# Substitutions in a minibinder against a Ramlibacter thermonuclease family protein

The starting design was a helical minibinder of 67 residues, set against a thermonuclease family protein from Ramlibacter.

Starting design: MLELYNKLMAVLNAVDLKPENRKKGIEAIQSLVGRDKRLEENGDDSISMQDLVDLYKMYIEHVKKNQ

Target: MPDSITLPERSCSLPARRATCRLLLALLPLLAPPAWAEPRLLRGVVTHVTDGDSIRVRPADGGAPQAVRLRGIDAPEICQRHGRAARSALQERLLHQPVLLRMHGRDSYERLLADVAAPHTPDLGAWLVAQGHAWAAARGPRGRYAAEQALARSEGRGLWAQPRPLAPREFRRRHGRCA

In silico complex, binder last:
Amino acid sequence: MPDSITLPERSCSLPARRATCRLLLALLPLLAPPAWAEPRLLRGVVTHVTDGDSIRVRPADGGAPQAVRLRGIDAPEICQRHGRAARSALQERLLHQPVLLRMHGRDSYERLLADVAAPHTPDLGAWLVAQGHAWAAARGPRGRYAAEQALARSEGRGLWAQPRPLAPREFRRRHGRCA
Amino acid sequence: MLELYNKLMAVLNAVDLKPENRKKGIEAIQSLVGRDKRLEENGDDSISMQDLVDLYKMYIEHVKKNQ
Repeated sequence: MPDSITLPERSCSLPARRATCRLLLALLPLLAPPAWAEPRLLRGVVTHVTDGDSIRVRPADGGAPQAVRLRGIDAPEICQRHGRAARSALQERLLHQPVLLRMHGRDSYERLLADVAAPHTPDLGAWLVAQGHAWAAARGPRGRYAAEQALARSEGRGLWAQPRPLAPREFRRRHGRCA
Repeated sequence: MLELYNKLMAVLNAVDLKPENRKKGIEAIQSLVGRDKRLEENGDDSISMQDLVDLYKMYIEHVKKNQ
């Protein structure tokens, strides 16, 4: 009954004692799982605050400082009423502080559009709007930061201490850019 | 939650800070542990517990250097 076509050479070059038991498993774990979309996170340190919604961040892994725009808010322009106060509040909170950025691409000026977390302020956009240092960019009661804006307005915080605060987009349209 | 708090406290307790800076360190822990749902985005864009620990380590190093 032994019609073995068995090749006599047990592959002399291989130690015979261990080879056969391993044949079954060697091929299965060939491919790494596909790399799906990875988060775009950047850790760094704030090196400059330009205005109430614009900062520069030096990446922790090296490289040049990056210009960053806080997503979902619109702060008064630096020459607009409350603009310097908004910049100062953000500077006091963030300058030289470590931050974590969640990046959402770049804007039309090539700045990184990001959500910003800091140790005392997990959502900088929420904090700025709640304190009356910036407008919520989204419209409607379910928009990002709508609740924070409603709170700041109801308590007359920051820019909302003005009876008719001018939105930054409207300020830019009337007055152009700050010098 | 309790795991994040314990990890952050271990980072804080590994350094010797002036009382006022230790208080700021504790306030930062409370802030990071107090969940903000916007930090927990859907899918692979979520900020992990380790990301928050790494941010806090950078903060504590900064505070230590400047006291």

All the structures and binding effects described here were computed, and none was measured.

The binder's third helix lay across the target's strands, with L55 against target P98, V99, L100, A118 and P119, and M58 beside target R43, G44 and P98. Binder Y59 spanned from target P98 to the loop carrying P119 and H120, which the second helix also met through K24, A28, S31 and L32.

## Round 1: E to D at position 41, L to Y at position 55

What these two substitutions did, basically, was reduce predicted binding. Binder position 41 had no steady contact before or after. Y55 reached target R43 and hydrogen-bonded to the P98 backbone, but gave up A118 and P119, and binder D54 lost its salt bridge to target R43. Neither substitution could be blamed alone, and both were dropped.

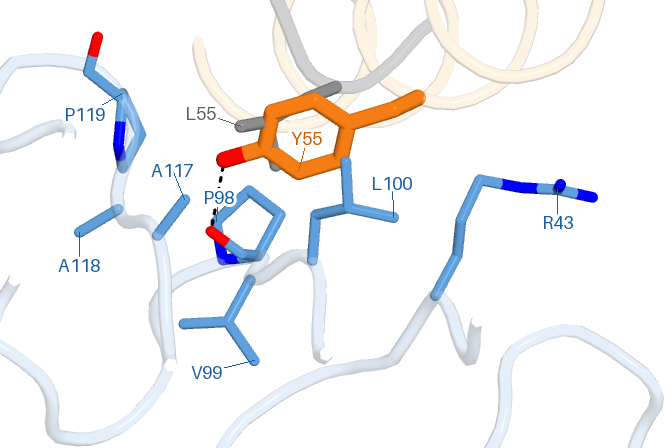
L to Y at position 55 near target R43, P98 and L100, with the old side chain gray, the new one orange and target residues blue. Only one of the repeated predictions is pictured each time, with dashes for its possible hydrogen bonds; the discussion ignores those that don't recur across predictions.

## Round 2: L to F at position 55

In silico, L to F at position 55 raised affinity for the target. Phenylalanine kept all of leucine's partners and added target R43. The pose shifted, bringing binder D51 against target L41 and binder H62 against target P98. The larger ring probably covered this mostly nonpolar patch more fully, and the variant became the best design so far.

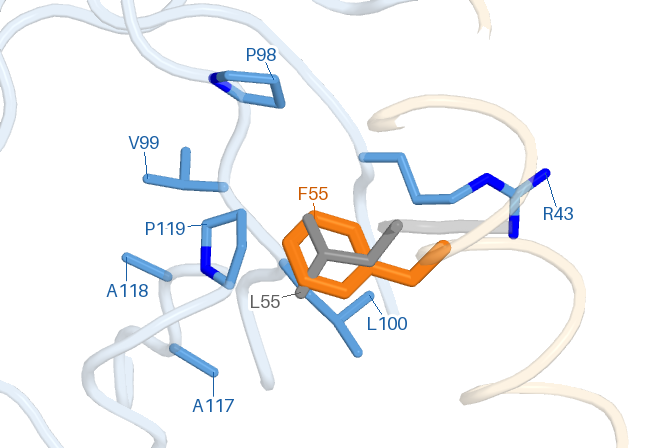
L to F at position 55 among target R43, P98, L100 and P119.

## Round 3: K to L at position 37

Bearing K to L at position 37, the binder was predicted to bind about as strongly as before. Lysine had no lasting partner, whereas leucine rested on target P122. That extra nonpolar contact apparently added little, and K37 stayed.

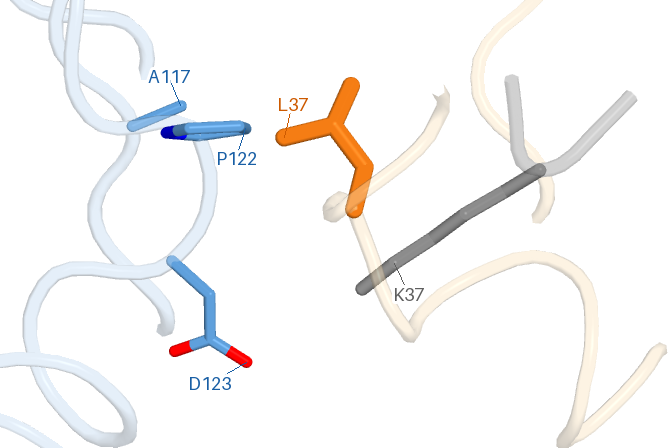
K to L at position 37 near target P122 and D123, with the old binder laid onto the new pose.

## Round 4: D to Y at position 36, M to F at position 58

This pair was flagged for a predicted affinity gain and carried forward. F58 retained methionine's contacts with target R43, G44 and P98 and extended to V45 and A60. Binder S46 also gained a hydrogen bond to target R102, and binder H62 met target V45. Position 36 made no steady contact in either form, so the ring's broader coverage at 58 seemed the likelier cause, though the two were not tested separately.

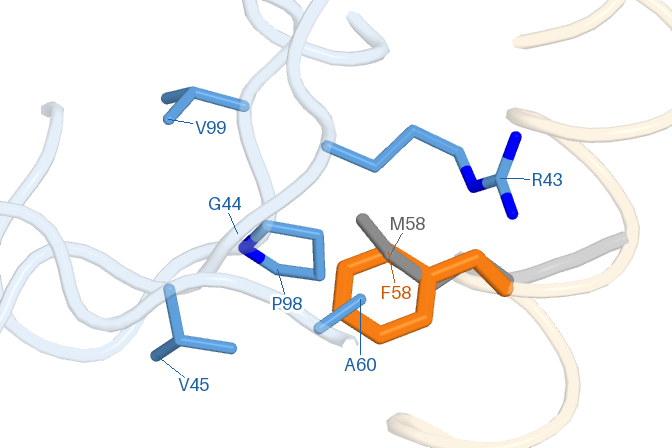
M to F at position 58 beside target R43, V45, A60 and P98.

## Round 5: E to Y at position 27, I to S at position 47

Both changes were made to the binder, and the outcome for computed binding was a steep decline. Residue 27 only grazed target H120 either way. I47, in a binder loop, had leaned on target L41 and R102; serine scarcely reached R102, and binder D44 lost its salt bridge to that arginine. Removing the hydrophobic support may have loosened the loop, although the tyrosine could have contributed. Neither was kept.

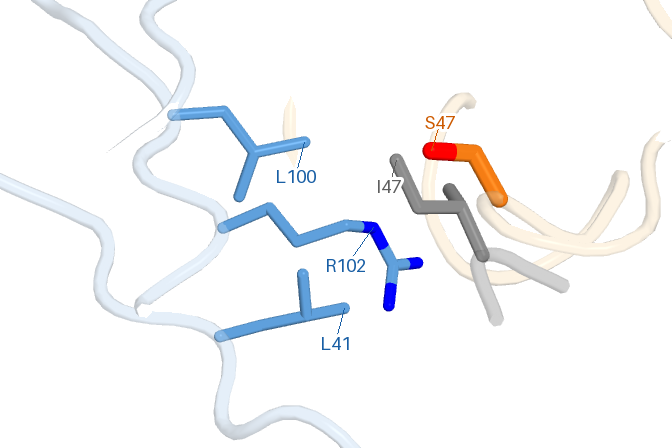
I to S at position 47 near target L41, L100 and R102.

## Round 6: F to I at position 58

Basically, F to I at position 58 cut predicted binding sharply. Isoleucine held only target R43, giving up G44, V45, A60 and P98, and neighboring binder residues lost packing too. A new salt bridge and backbone hydrogen bond from binder D51 to target R43 did not compensate. The short, branched side chain probably could not span the surface, so F58 remained.

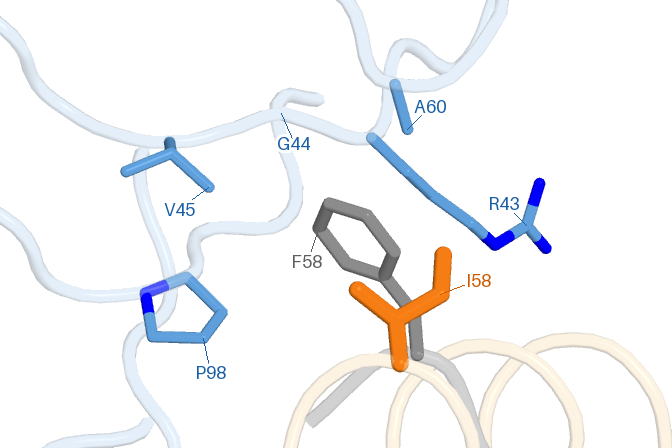
F to I at position 58 with target R43, G44, V45 and P98.

## Round 7: D to Y at position 44

In the calculations, D to Y at position 44 lowered affinity. Aspartate had formed a salt bridge with target R102, while tyrosine found no stable partner, and binder S46 lost its hydrogen bond to the same arginine. The negative charge seemed to help hold the loop there, and D44 was retained.

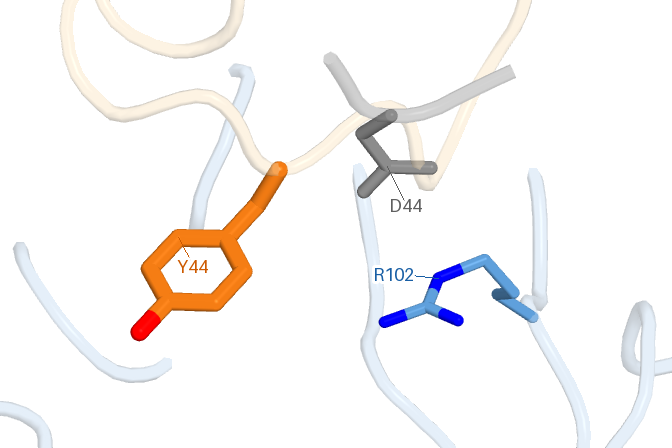
D to Y at position 44 beside target R102.

## Round 8: Y to Q at position 59

With Y to Q at position 59, the binder was expected to bind far less strongly. Tyrosine had lain against target P98, P119 and H120, the sort of ring-shaped side chains that suit an aromatic partner. The glutamine variant could not be placed reliably on the target, so lost packing was only a plausible explanation. Y59 stayed.

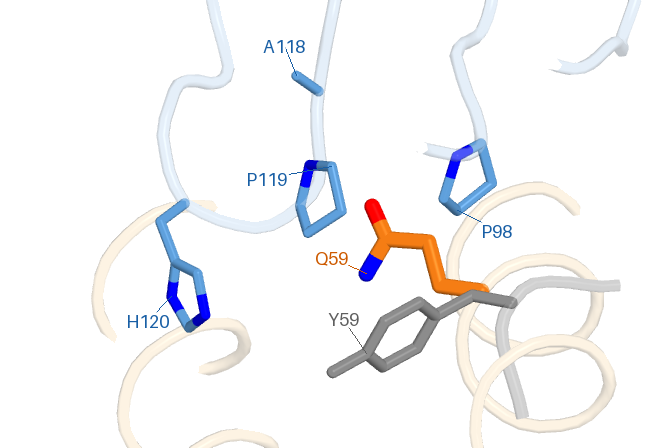
Y to Q at position 59 near target P98, P119 and H120.

## Round 9: L to K at position 39, D to A at position 45

The flag on this pair was a predicted loss of affinity. L39 had just brushed target R102, K39 had no steady contact, and position 45 had none before or after. The contacts did not explain the decline, and both substitutions were discarded.

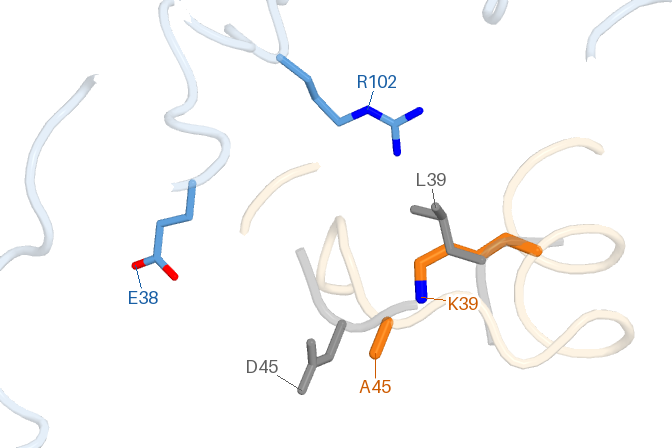
L to K at position 39 and D to A at position 45, with target E38 and R102.

## Round 10: S to T at position 31, R to M at position 35

These two changes were made to the second helix, and modelled binding improved. S31 had touched target H120 and hydrogen-bonded to the P119 backbone; threonine instead packed against P119, H120 and P122. R35 had lain on target P122 and bonded to its backbone, but sat near the like-charged target R102. Methionine lost that bond, kept the packing and added target A117. Better nonpolar fit and relief of repulsion could both have helped, and the pair entered the best design so far together.

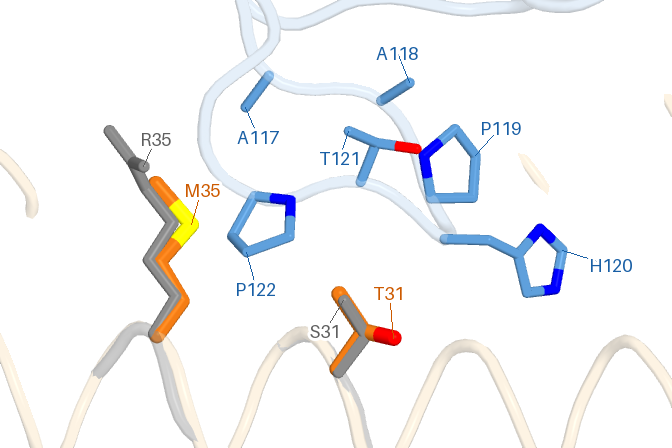
S to T at position 31 and R to M at position 35 along target A117 to P122, with the old binder laid onto the new pose.

## Round 11: M to F at position 35

What M to F at position 35 did was leave predicted binding essentially as it was. The ring kept target P122 but lost A117, and binder I47 slipped off target L41. Extra bulk apparently offered no advantage here, so M35 remained.

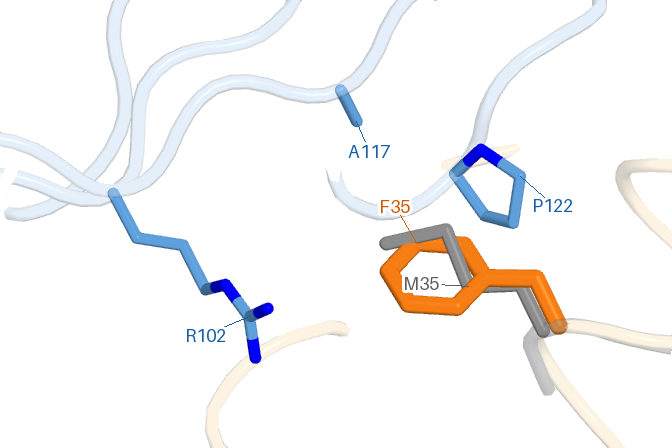
M to F at position 35 near target R102, A117 and P122.

## Round 12: S to F at position 46, Y to S at position 59

In silico, these substitutions together hardly altered affinity. F46 exchanged serine's hydrogen bond to target R102 for packing against R40, L41 and R102, while binder I47 lost touch with R102. S59 kept target P98 but lost P119 and H120. A gain at 46 may have offset a loss at 59, or serine may simply have been better tolerated than glutamine. Neither was adopted.

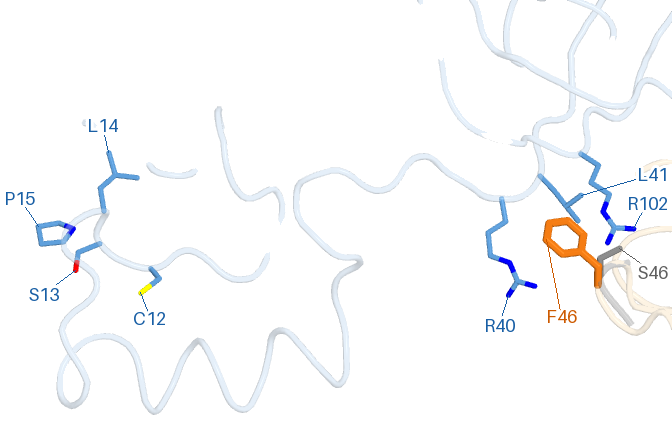
S to F at position 46 beside target R40, L41 and R102.

## Round 13: T to M at position 31, R to K at position 38

Carrying this pair, the binder had roughly unchanged predicted affinity. M31 retained target H120 and P122 but not P119, and K38 lost arginine's glancing contact with target P122. Both positions seemed to allow some variation, and the best design so far stood.

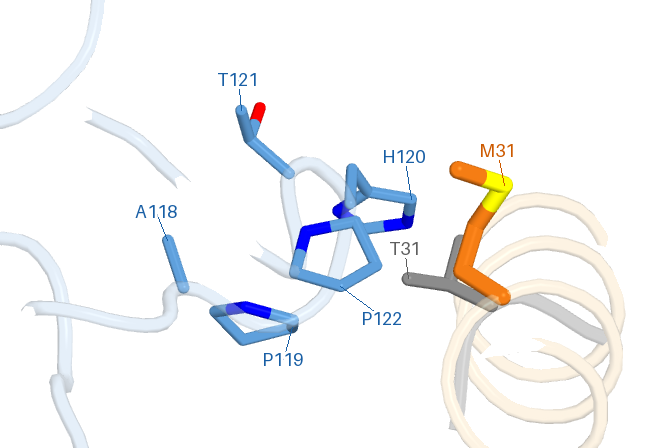
T to M at position 31 near target P119, H120 and P122.

## Round 14: F to P at position 55

F to P at position 55 was flagged for a large predicted loss of affinity. Phenylalanine had joined the target's strands to its A118 and P119, and with proline no dependable binding arrangement emerged. Proline lacks both the aromatic surface and the backbone NH that a helix uses, so it probably disturbed packing and helix alike. F55 was kept.

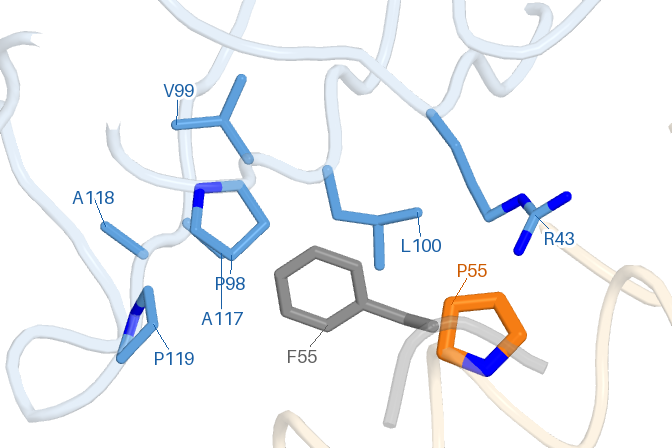
F to P at position 55 among target R43, P98, L100 and P119.

## Round 15: E to L at position 27, D to L at position 45

Both acidic residues were changed to leucine, and the outcome for computed binding was no appreciable change. Residue 27 still skimmed target H120, while residue 45 traded a faint contact with target S13 for one with E38. The leucines apparently found little to bury against and were not retained.

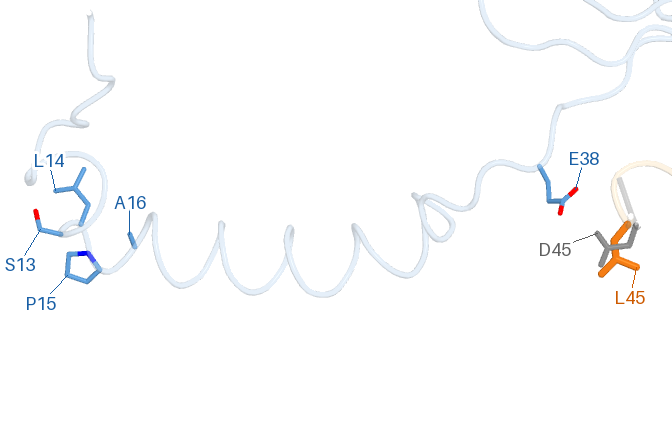
D to L at position 45 near target S13 and E38.

## Round 16: K to E at position 24, F to Y at position 55

What this pair did, basically, was leave predicted binding where it stood. E24 lost the backbone hydrogen bond to target H120 and only grazed it. Y55 again bonded to the target P98 backbone while losing A118 and P119, and binder A28 and Y59 came off target H120. The new bond may have balanced the lost packing. Unlike round 1, this round suggested that tyrosine could be accommodated, but neither substitution was kept.

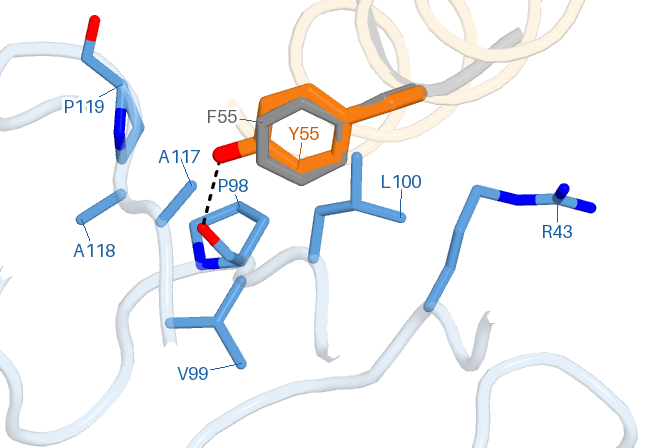
F to Y at position 55 with target R43, P98, A118 and P119.

## The final design

The best design overall came from round 10. It carried S to T at position 31, R to M at position 35, D to Y at position 36, L to F at position 55 and M to F at position 58. It was predicted to bind far better than the start, with a confidently modelled interface.

Final design: MLELYNKLMAVLNAVDLKPENRKKGIEAIQTLVGMYKRLEENGDDSISMQDLVDFYKFYIEHVKKNQ

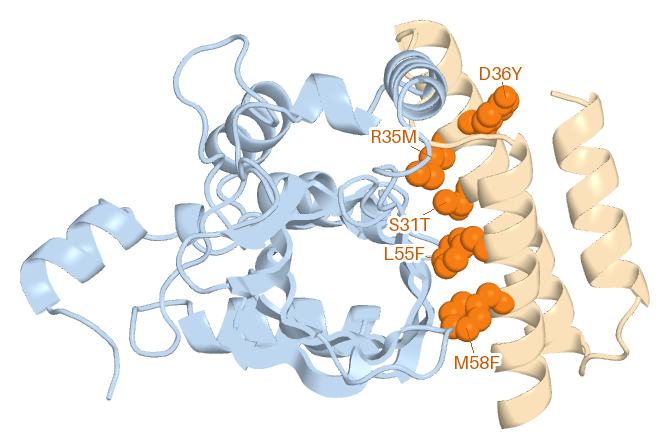
The whole final complex, with the target pale blue, the binder pale orange and side chains that differ from the start as orange spheres.

## What this target wanted from a binder

The predictions favored an aromatic face on the binder's third helix, gathered around target P98. Phenylalanine at 55 improved on leucine, while tyrosine gave mixed results in paired substitutions. Phenylalanine at 58 reached out to target V45 and A60, and tyrosine at 59 linked target P98 to P119 and H120. Proline at 55, isoleucine at 58 and glutamine at 59 were the clearest things to avoid, although serine at 59 was tolerated alongside F46.

Around target L41 and R102, the predictions favored a negative charge at binder position 44 and probably a hydrophobic side chain at 47, with S46 supplying a hydrogen bond. Along target A117 to P122, they preferred uncharged packing from threonine at 31 and methionine at 35, taken together. Adding hydrophobic side chains at the fringe, at binder positions 27, 37 and 45, brought no predicted benefit, and lysine at 39 paired with alanine at 45 was unfavorable despite making no steady contact.